# Shaping a minibinder for a Rhodoferax DUF6682 family protein

The binder covers the end of a helix and the following loop on its target, a DUF6682 family protein from Rhodoferax. This surface mixes nonpolar proline, valine and leucine with polar and charged side chains.

Target sequence: MARTVADVLSSADGTLNDTDRIRYPEPERIGFVVDALHYIRNVRPDLFVGRLTTPIGTLTSSSALPLDEQYFRPVVDYVIARCETKDAEHVTNARAELMAEMAQGFLQ

Starting minibinder, 87 residues: SAIEEFNESLKKILLRIVRNPNFNEEDVKKAIKRARKIIDRLLKRNLSPRTRRELRKIYRAFKRIVRRYLRRVQRRRRRRRRRRRHQ

The predicted pose of the binder on its target:
């Protein structure tokens, strides 16, 4: 069963302590999902065969995540990291790189 | 269908690419050349104009993606070399 963008946002709510999505509004979180998909496509283009001509483009909460279940958690983790990096001005590039490396490892 | 066949062939090429730790510029040329041979063979079939357009779109997207992948690999290798030189 394909996960949706809504599933990603819901999985991030508790970790971010932002279930009302006031601190990190939904459009911003969806933008982070879009960024995650661009990143995954760059490191694992084989996962996007059949969709090579389809722009990742604009997503809504109802949009299906174009990835198998095993890649769901890396997308959630990426969104969480982006939200935390935006909020914590002192967070270094090292944290963002760590999240990208974790996503790459899970993509294997 | 021809589109499905092309996609399956491209997936095999891309899997070989992502599994190659020594991927380089020559490998990009080889991958594009192999994809070109495959699409040329498919385009010799009696295909609808829509299918022909879609195959060509897929081929162009494949080239962009492989070239972008090379650039990312090269950036990562440069970062690793810099870290080693500081150690």
């Amino acid at each position: 069963m394909a996960r949706t963008v809504a599933d990603v946002l819901s999985s991030a709510d508790g970790t971010l302590n932002d279930t009302d999505r006031i601190r990190y509004p939904e459009p911003e979180r969806i933008g982070f999902v879009v960024d995650a998909l661009h990143y995954i496509r760059n490191v694992r283009p084989d996962l996007f065969v059949g969709r090579l001509t389809t722009p990742i483009g604009t997503l809504t909460s109802s949009s299906a995540l174009p990835l198998d279940e095993q890649y769901f958690r890396p997308v959630v983790d990426y969104v969480i990291a982006r939200c935390e990096t935006k909020d914590a001005e002192h967070v270094t590039n090292a944290r963002a790189e760590l999240m990208a490396e974790m996503a790459q490892g899970f993509l294997q | 269908s021809a589109i499905e066949e092309f996609n399956e062939s491209l997936k095999k090429i891309l899997l070989r690419i992502v599994r190659n730790p020594n991927f380089n510029e020559e490998d990009v040329k080889k991958a594009i050349k192999r994809a070109r041979k495959i699409i040329d063979r498919l385009l010799k079939r009696n295909l609808s104009p829509r299918t022909r357009r879609e195959l060509r779109k897929i081929y162009r997207a494949f080239k962009r993606i492989v070239r972008r992948y090379l650039r990312r690999v090269q950036r990562r290798r440069r970062r690793r070399r810099r870290r080693r030189r500081h150690q």

The binder's first helix lies against target P45, D46 and V49, while its third helix runs from L52 and T53 past P45 to N42 and Y39. Every complex here is a computed model, and every outcome is a prediction drawn from such models, not a measurement. Each step alters the current lead, the best design so far, and is compared with it.

## Around target P45 and the neighboring loop

What does V18→A do in the binder's first helix?

The swap is predicted to be strongly deleterious. V18 rests against target P45, and with alanine the binder has no reliable modeled placement. Valine's branched side chain probably supplies nonpolar contact that a lone methyl group cannot.

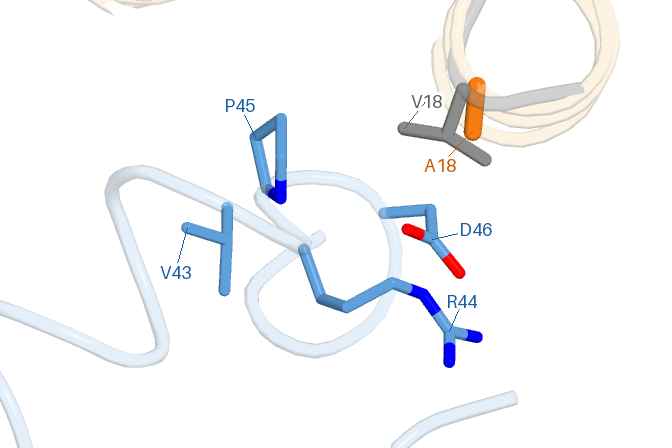
V18→A overlaid on the earlier pose near V43, R44, P45 and D46, with the old side chain gray, the new one orange and target residues blue. The close-ups each come from a single predicted structure, whose polar contacts are dashed; a bond that most other predictions lack is treated as absent in the text.

How do E54→D and A61→V fare together in the third helix?

The pair is predicted to be strongly deleterious. Binder E54 only grazes target T53, whereas A61 nestles against L52 and T53. The variant's placement is uncertain. Valine may crowd the loop, but neither swap is tested alone.

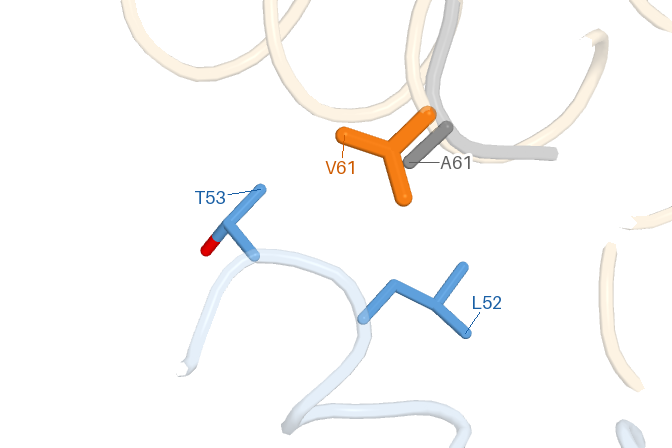
A61→V beside target L52 and T53.

What about I58→L, on the same helix?

A strongly deleterious effect is predicted. Isoleucine just brushes target T53, while leucine lies against both L52 and T53. The added contact does not explain the setback.

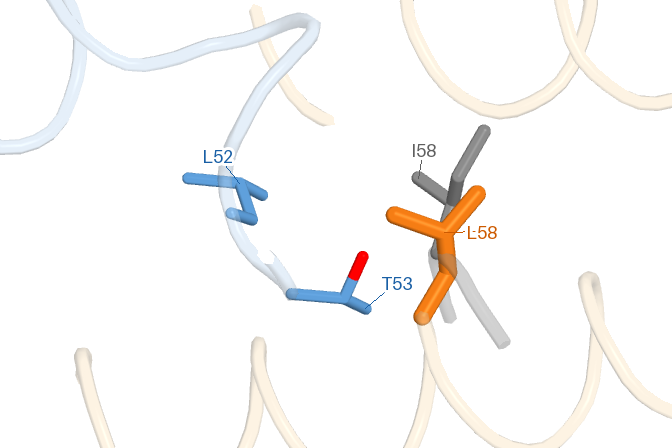
I58→L with target L52 and T53.

What happens when N7→Q accompanies R68→N?

The combination is predicted to be neutral and is not kept. In the first helix, N7 leans on target V49, while glutamine only skims V49 and G50. In the third, R68 touches target N42 but sits near the similarly charged R41, and asparagine makes no lasting contact. Less repulsion might offset the lost packing.

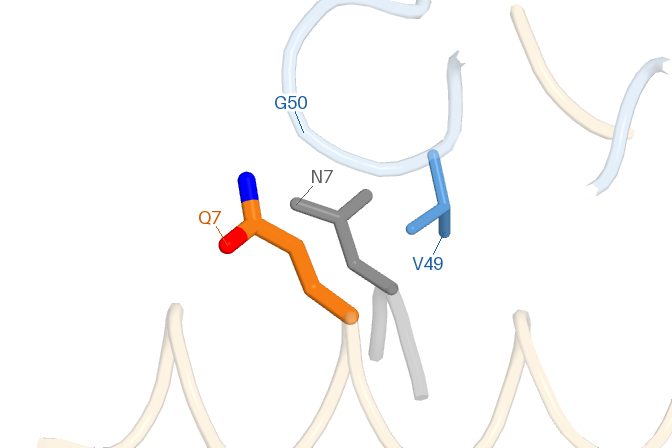
N7→Q near target V49 and G50.

How does the third helix respond to Y69→E?

This step is predicted to be highly deleterious. Tyrosine covers target V43 and P45, and the glutamate variant cannot be placed with confidence. A charged carboxylate is probably a poor substitute for an aromatic ring on this nonpolar patch.

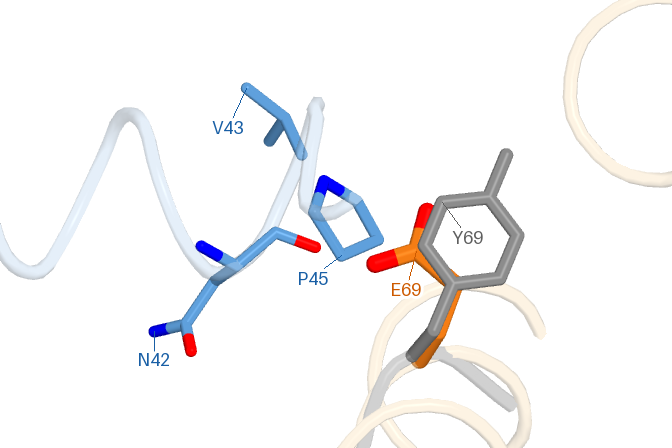
Y69→E laid onto the earlier pose, with target N42, V43 and P45.

What comes of pairing N7→I with L14→H in the first helix?

Together they are predicted to be strongly deleterious. Binder N7 meets target V49, and L14 lies over P45 and D46, but no dependable arrangement emerges after the swaps. The more polar histidine may suit the proline poorly, though either change could be responsible.

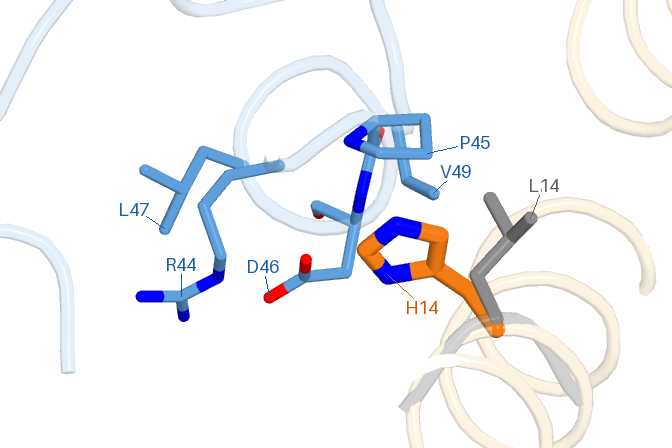
L14→H overlaid on the earlier pose among target R44, P45, D46, L47 and V49.

And A61→N on its own?

The prediction is strongly deleterious. Alanine's methyl group fits against target L52 and T53, while asparagine leaves the binder's position unresolved. This suggests a tight site that disfavors a larger, polar group.

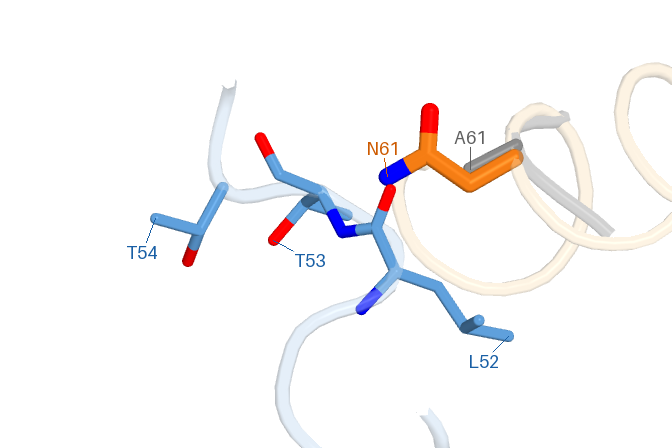
A61→N laid onto the earlier pose beside target L52, T53 and T54.

## Along the target helix and across to V49 and L52

What follows from R72→K in the third helix?

It is predicted to be deleterious, so the starting design remains the current lead. Arginine lies against target Y39 and N42, whereas lysine reaches only N42. Since the charge is unchanged, the lost tyrosine contact may be the cost in this design.

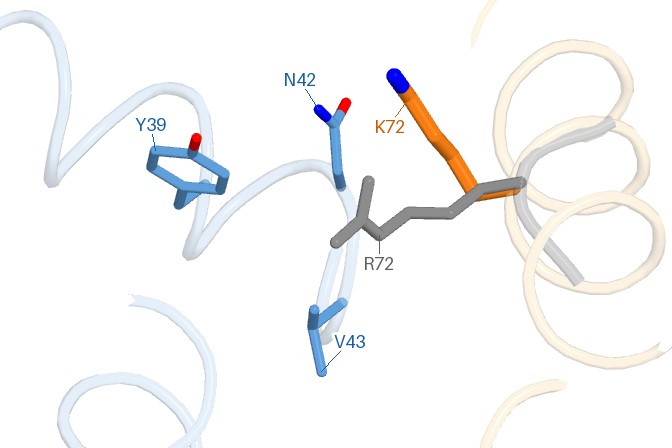
R72→K near target Y39, N42 and V43.

How does L10→I combine with R68→Q?

The pair is predicted to be beneficial, and both swaps enter the current lead. In the first helix, leucine's glancing contact with target V49 and L52 gives way to isoleucine seated against V49. Glutamine at binder position 68 loses the N42 contact but removes a positive charge near target R41. Closer packing, reduced repulsion or both could account for the gain.

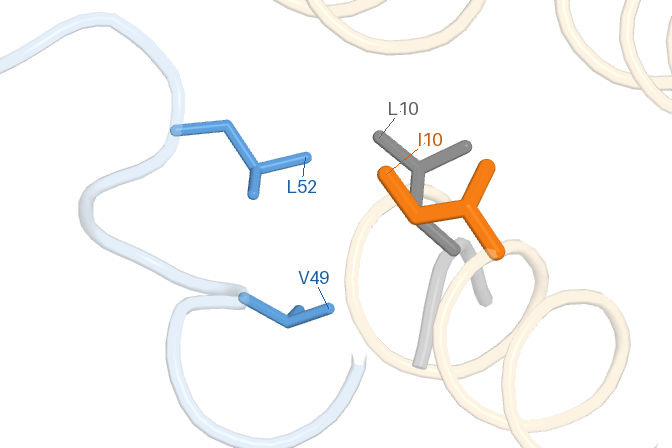
L10→I beside target V49 and L52.

What does I65→W do in the third helix?

Tryptophan is predicted to be strongly deleterious. Like isoleucine, it meets target P45 and L52, but the binder shifts. Binder K11, L14 and R64 gain contact with target D46, L52 and T53, respectively, while binder L14, V18 and A61 lose D46, R44 and L52. The bulky ring seems to push the surrounding interface out of register.

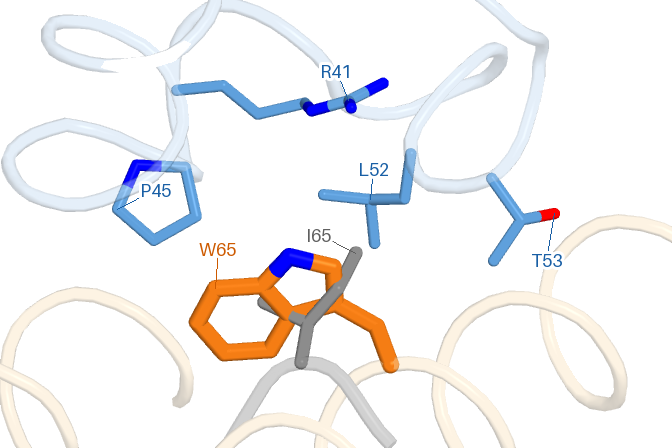
I65→W among target R41, P45, L52 and T53.

## The binder's tail and first helix

Does R83→K matter, near the end of the third helix?

The predicted effect is neutral, and arginine stays. Neither side chain consistently touches the target, which fits that result. Elsewhere, binder Y69 picks up contact with target P45, without evident benefit.

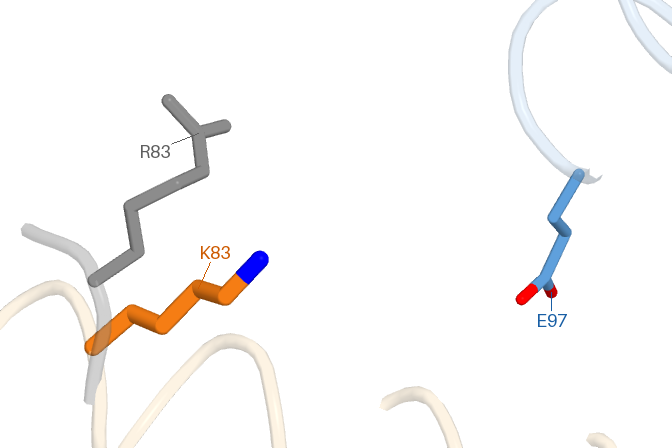
R83→K shown with target E97.

What is the effect of L15→V?

This swap is predicted to be neutral and is not carried forward. Both side chains rest against target D46, so the shorter one appears sufficient. Binder Y69 again gains contact with target P45.

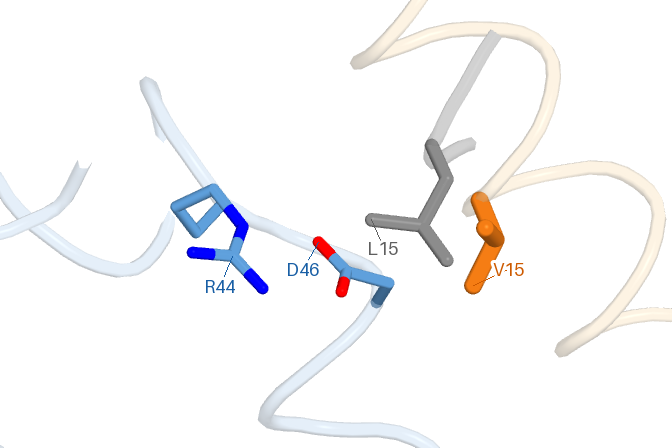
L15→V next to target R44 and D46.

How does N7→S fare?

It is predicted to be highly deleterious. Asparagine sits against target V49, and with serine the model finds no convincing placement. Serine may be too short here, which would fit the longer glutamine being tolerated earlier, although that came with a second swap.

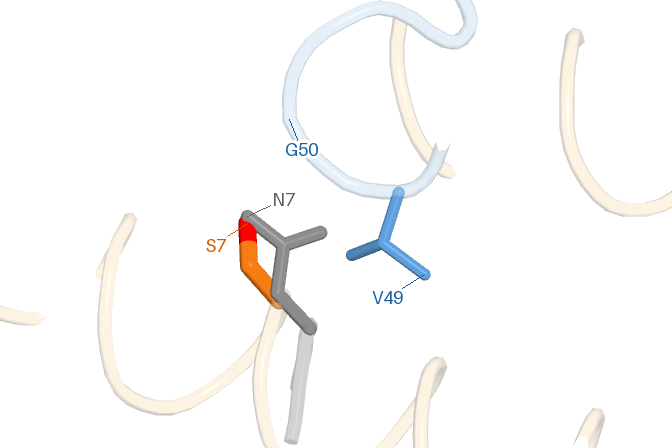
N7→S beside target V49 and G50.

## The face of the third helix

What happens with I65→T?

Threonine is predicted to be beneficial and joins the current lead. It keeps isoleucine's contact with target P45 and gives up L52, while binder A61 gains T53 and Y69 gains P45. Taken with the tryptophan result, this suggests that a compact side chain lets its neighbors settle against the target.

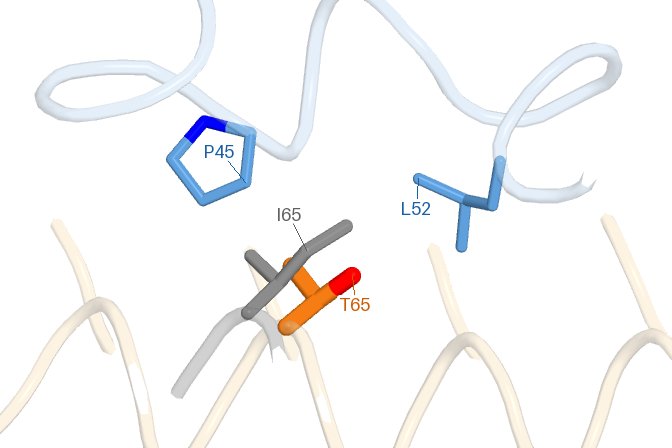
I65→T with target P45 and L52.

Where does A61→E leave the design?

The swap is predicted to be deleterious, so alanine stays. Glutamate retains the contacts with target L52 and T53 and adds a salt bridge to R41. That attraction may only partly repay the cost of fitting a larger, charged group against the loop.

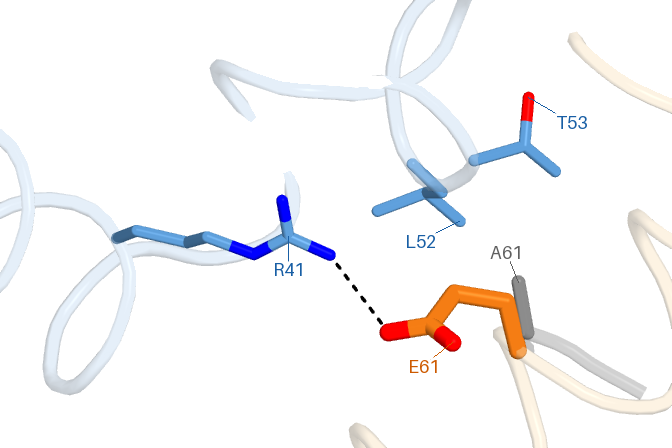
A61→E near target R41, L52 and T53.

What does R72→G change?

This step is predicted to be beneficial and is carried forward. In the current lead, arginine rests only on target N42, no longer on Y39. Glycine scarcely reaches N42, but binder Q68 gains a backbone hydrogen bond to it, and R76 also forms a hydrogen bond with it. Removing the side chain may make room for these neighbors, which the long lysine would not do.

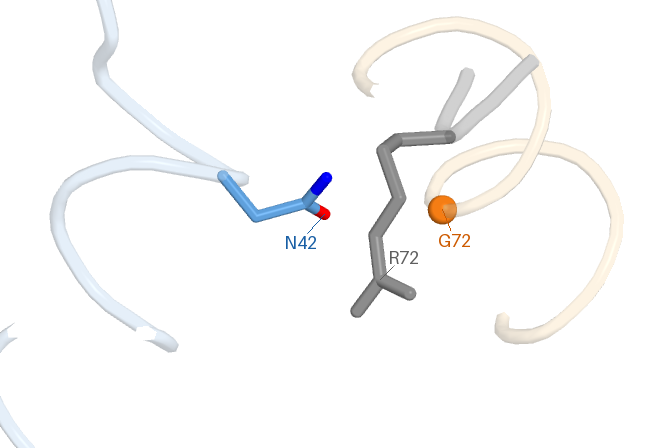
R72→G beside target N42.

How about R75→W?

A neutral effect is predicted, and the swap is not kept. Arginine only brushes target N42, and tryptophan finds no consistent partner, so this position seems to contribute little.

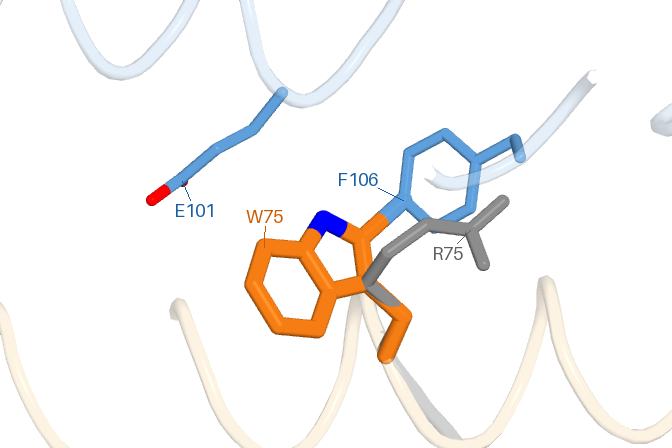
R75→W with the old binder laid onto the new pose, showing target E101 and F106.

## The whole interface

The best design overall carries L10→I, I65→T, R68→Q and R72→G. Together these swaps are predicted to be strongly beneficial relative to the start, and the interface is modeled with confidence.

Final sequence: SAIEEFNESIKKILLRIVRNPNFNEEDVKKAIKRARKIIDRLLKRNLSPRTRRELRKIYRAFKRTVRQYLRGVQRRRRRRRRRRRHQ

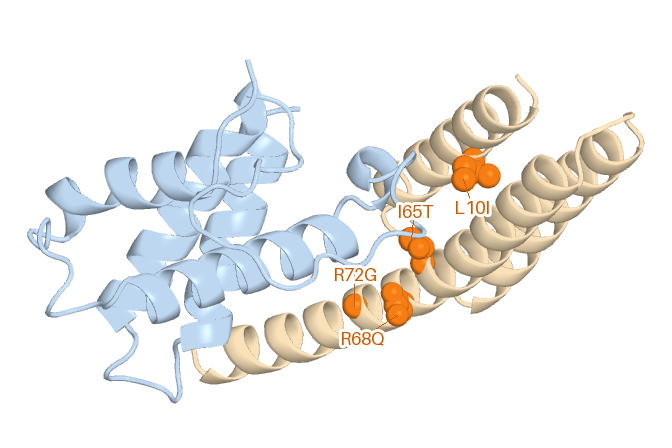
The final complex, with the target pale blue, the binder pale orange and side chains that differ from the start as orange spheres.

What does this target want from a binder?

The predictions favor nonpolar cover around target P45, supplied by binder L14, V18 and the ring of Y69, with a compact threonine at 65. Along the target loop, they favor binder N7, I10 and K11 against V49, and a small alanine at 61 against L52 and T53. Binder position 15 accepts leucine or valine beside target D46. Near target N42, they favor glycine at 72, with Q68 and R76 providing hydrogen bonds. An uncharged residue at 68 may also help beside target R41, though its benefit appears only together with I10.

The predictions argue against shrinking V18 to alanine or N7 to serine, putting glutamate at 69, enlarging positions 61 or 65, and even the conservative I58→L and R72→K. An added contact or salt bridge is not enough here, and a side chain seems to help most when it also leaves its neighbors room to meet the target.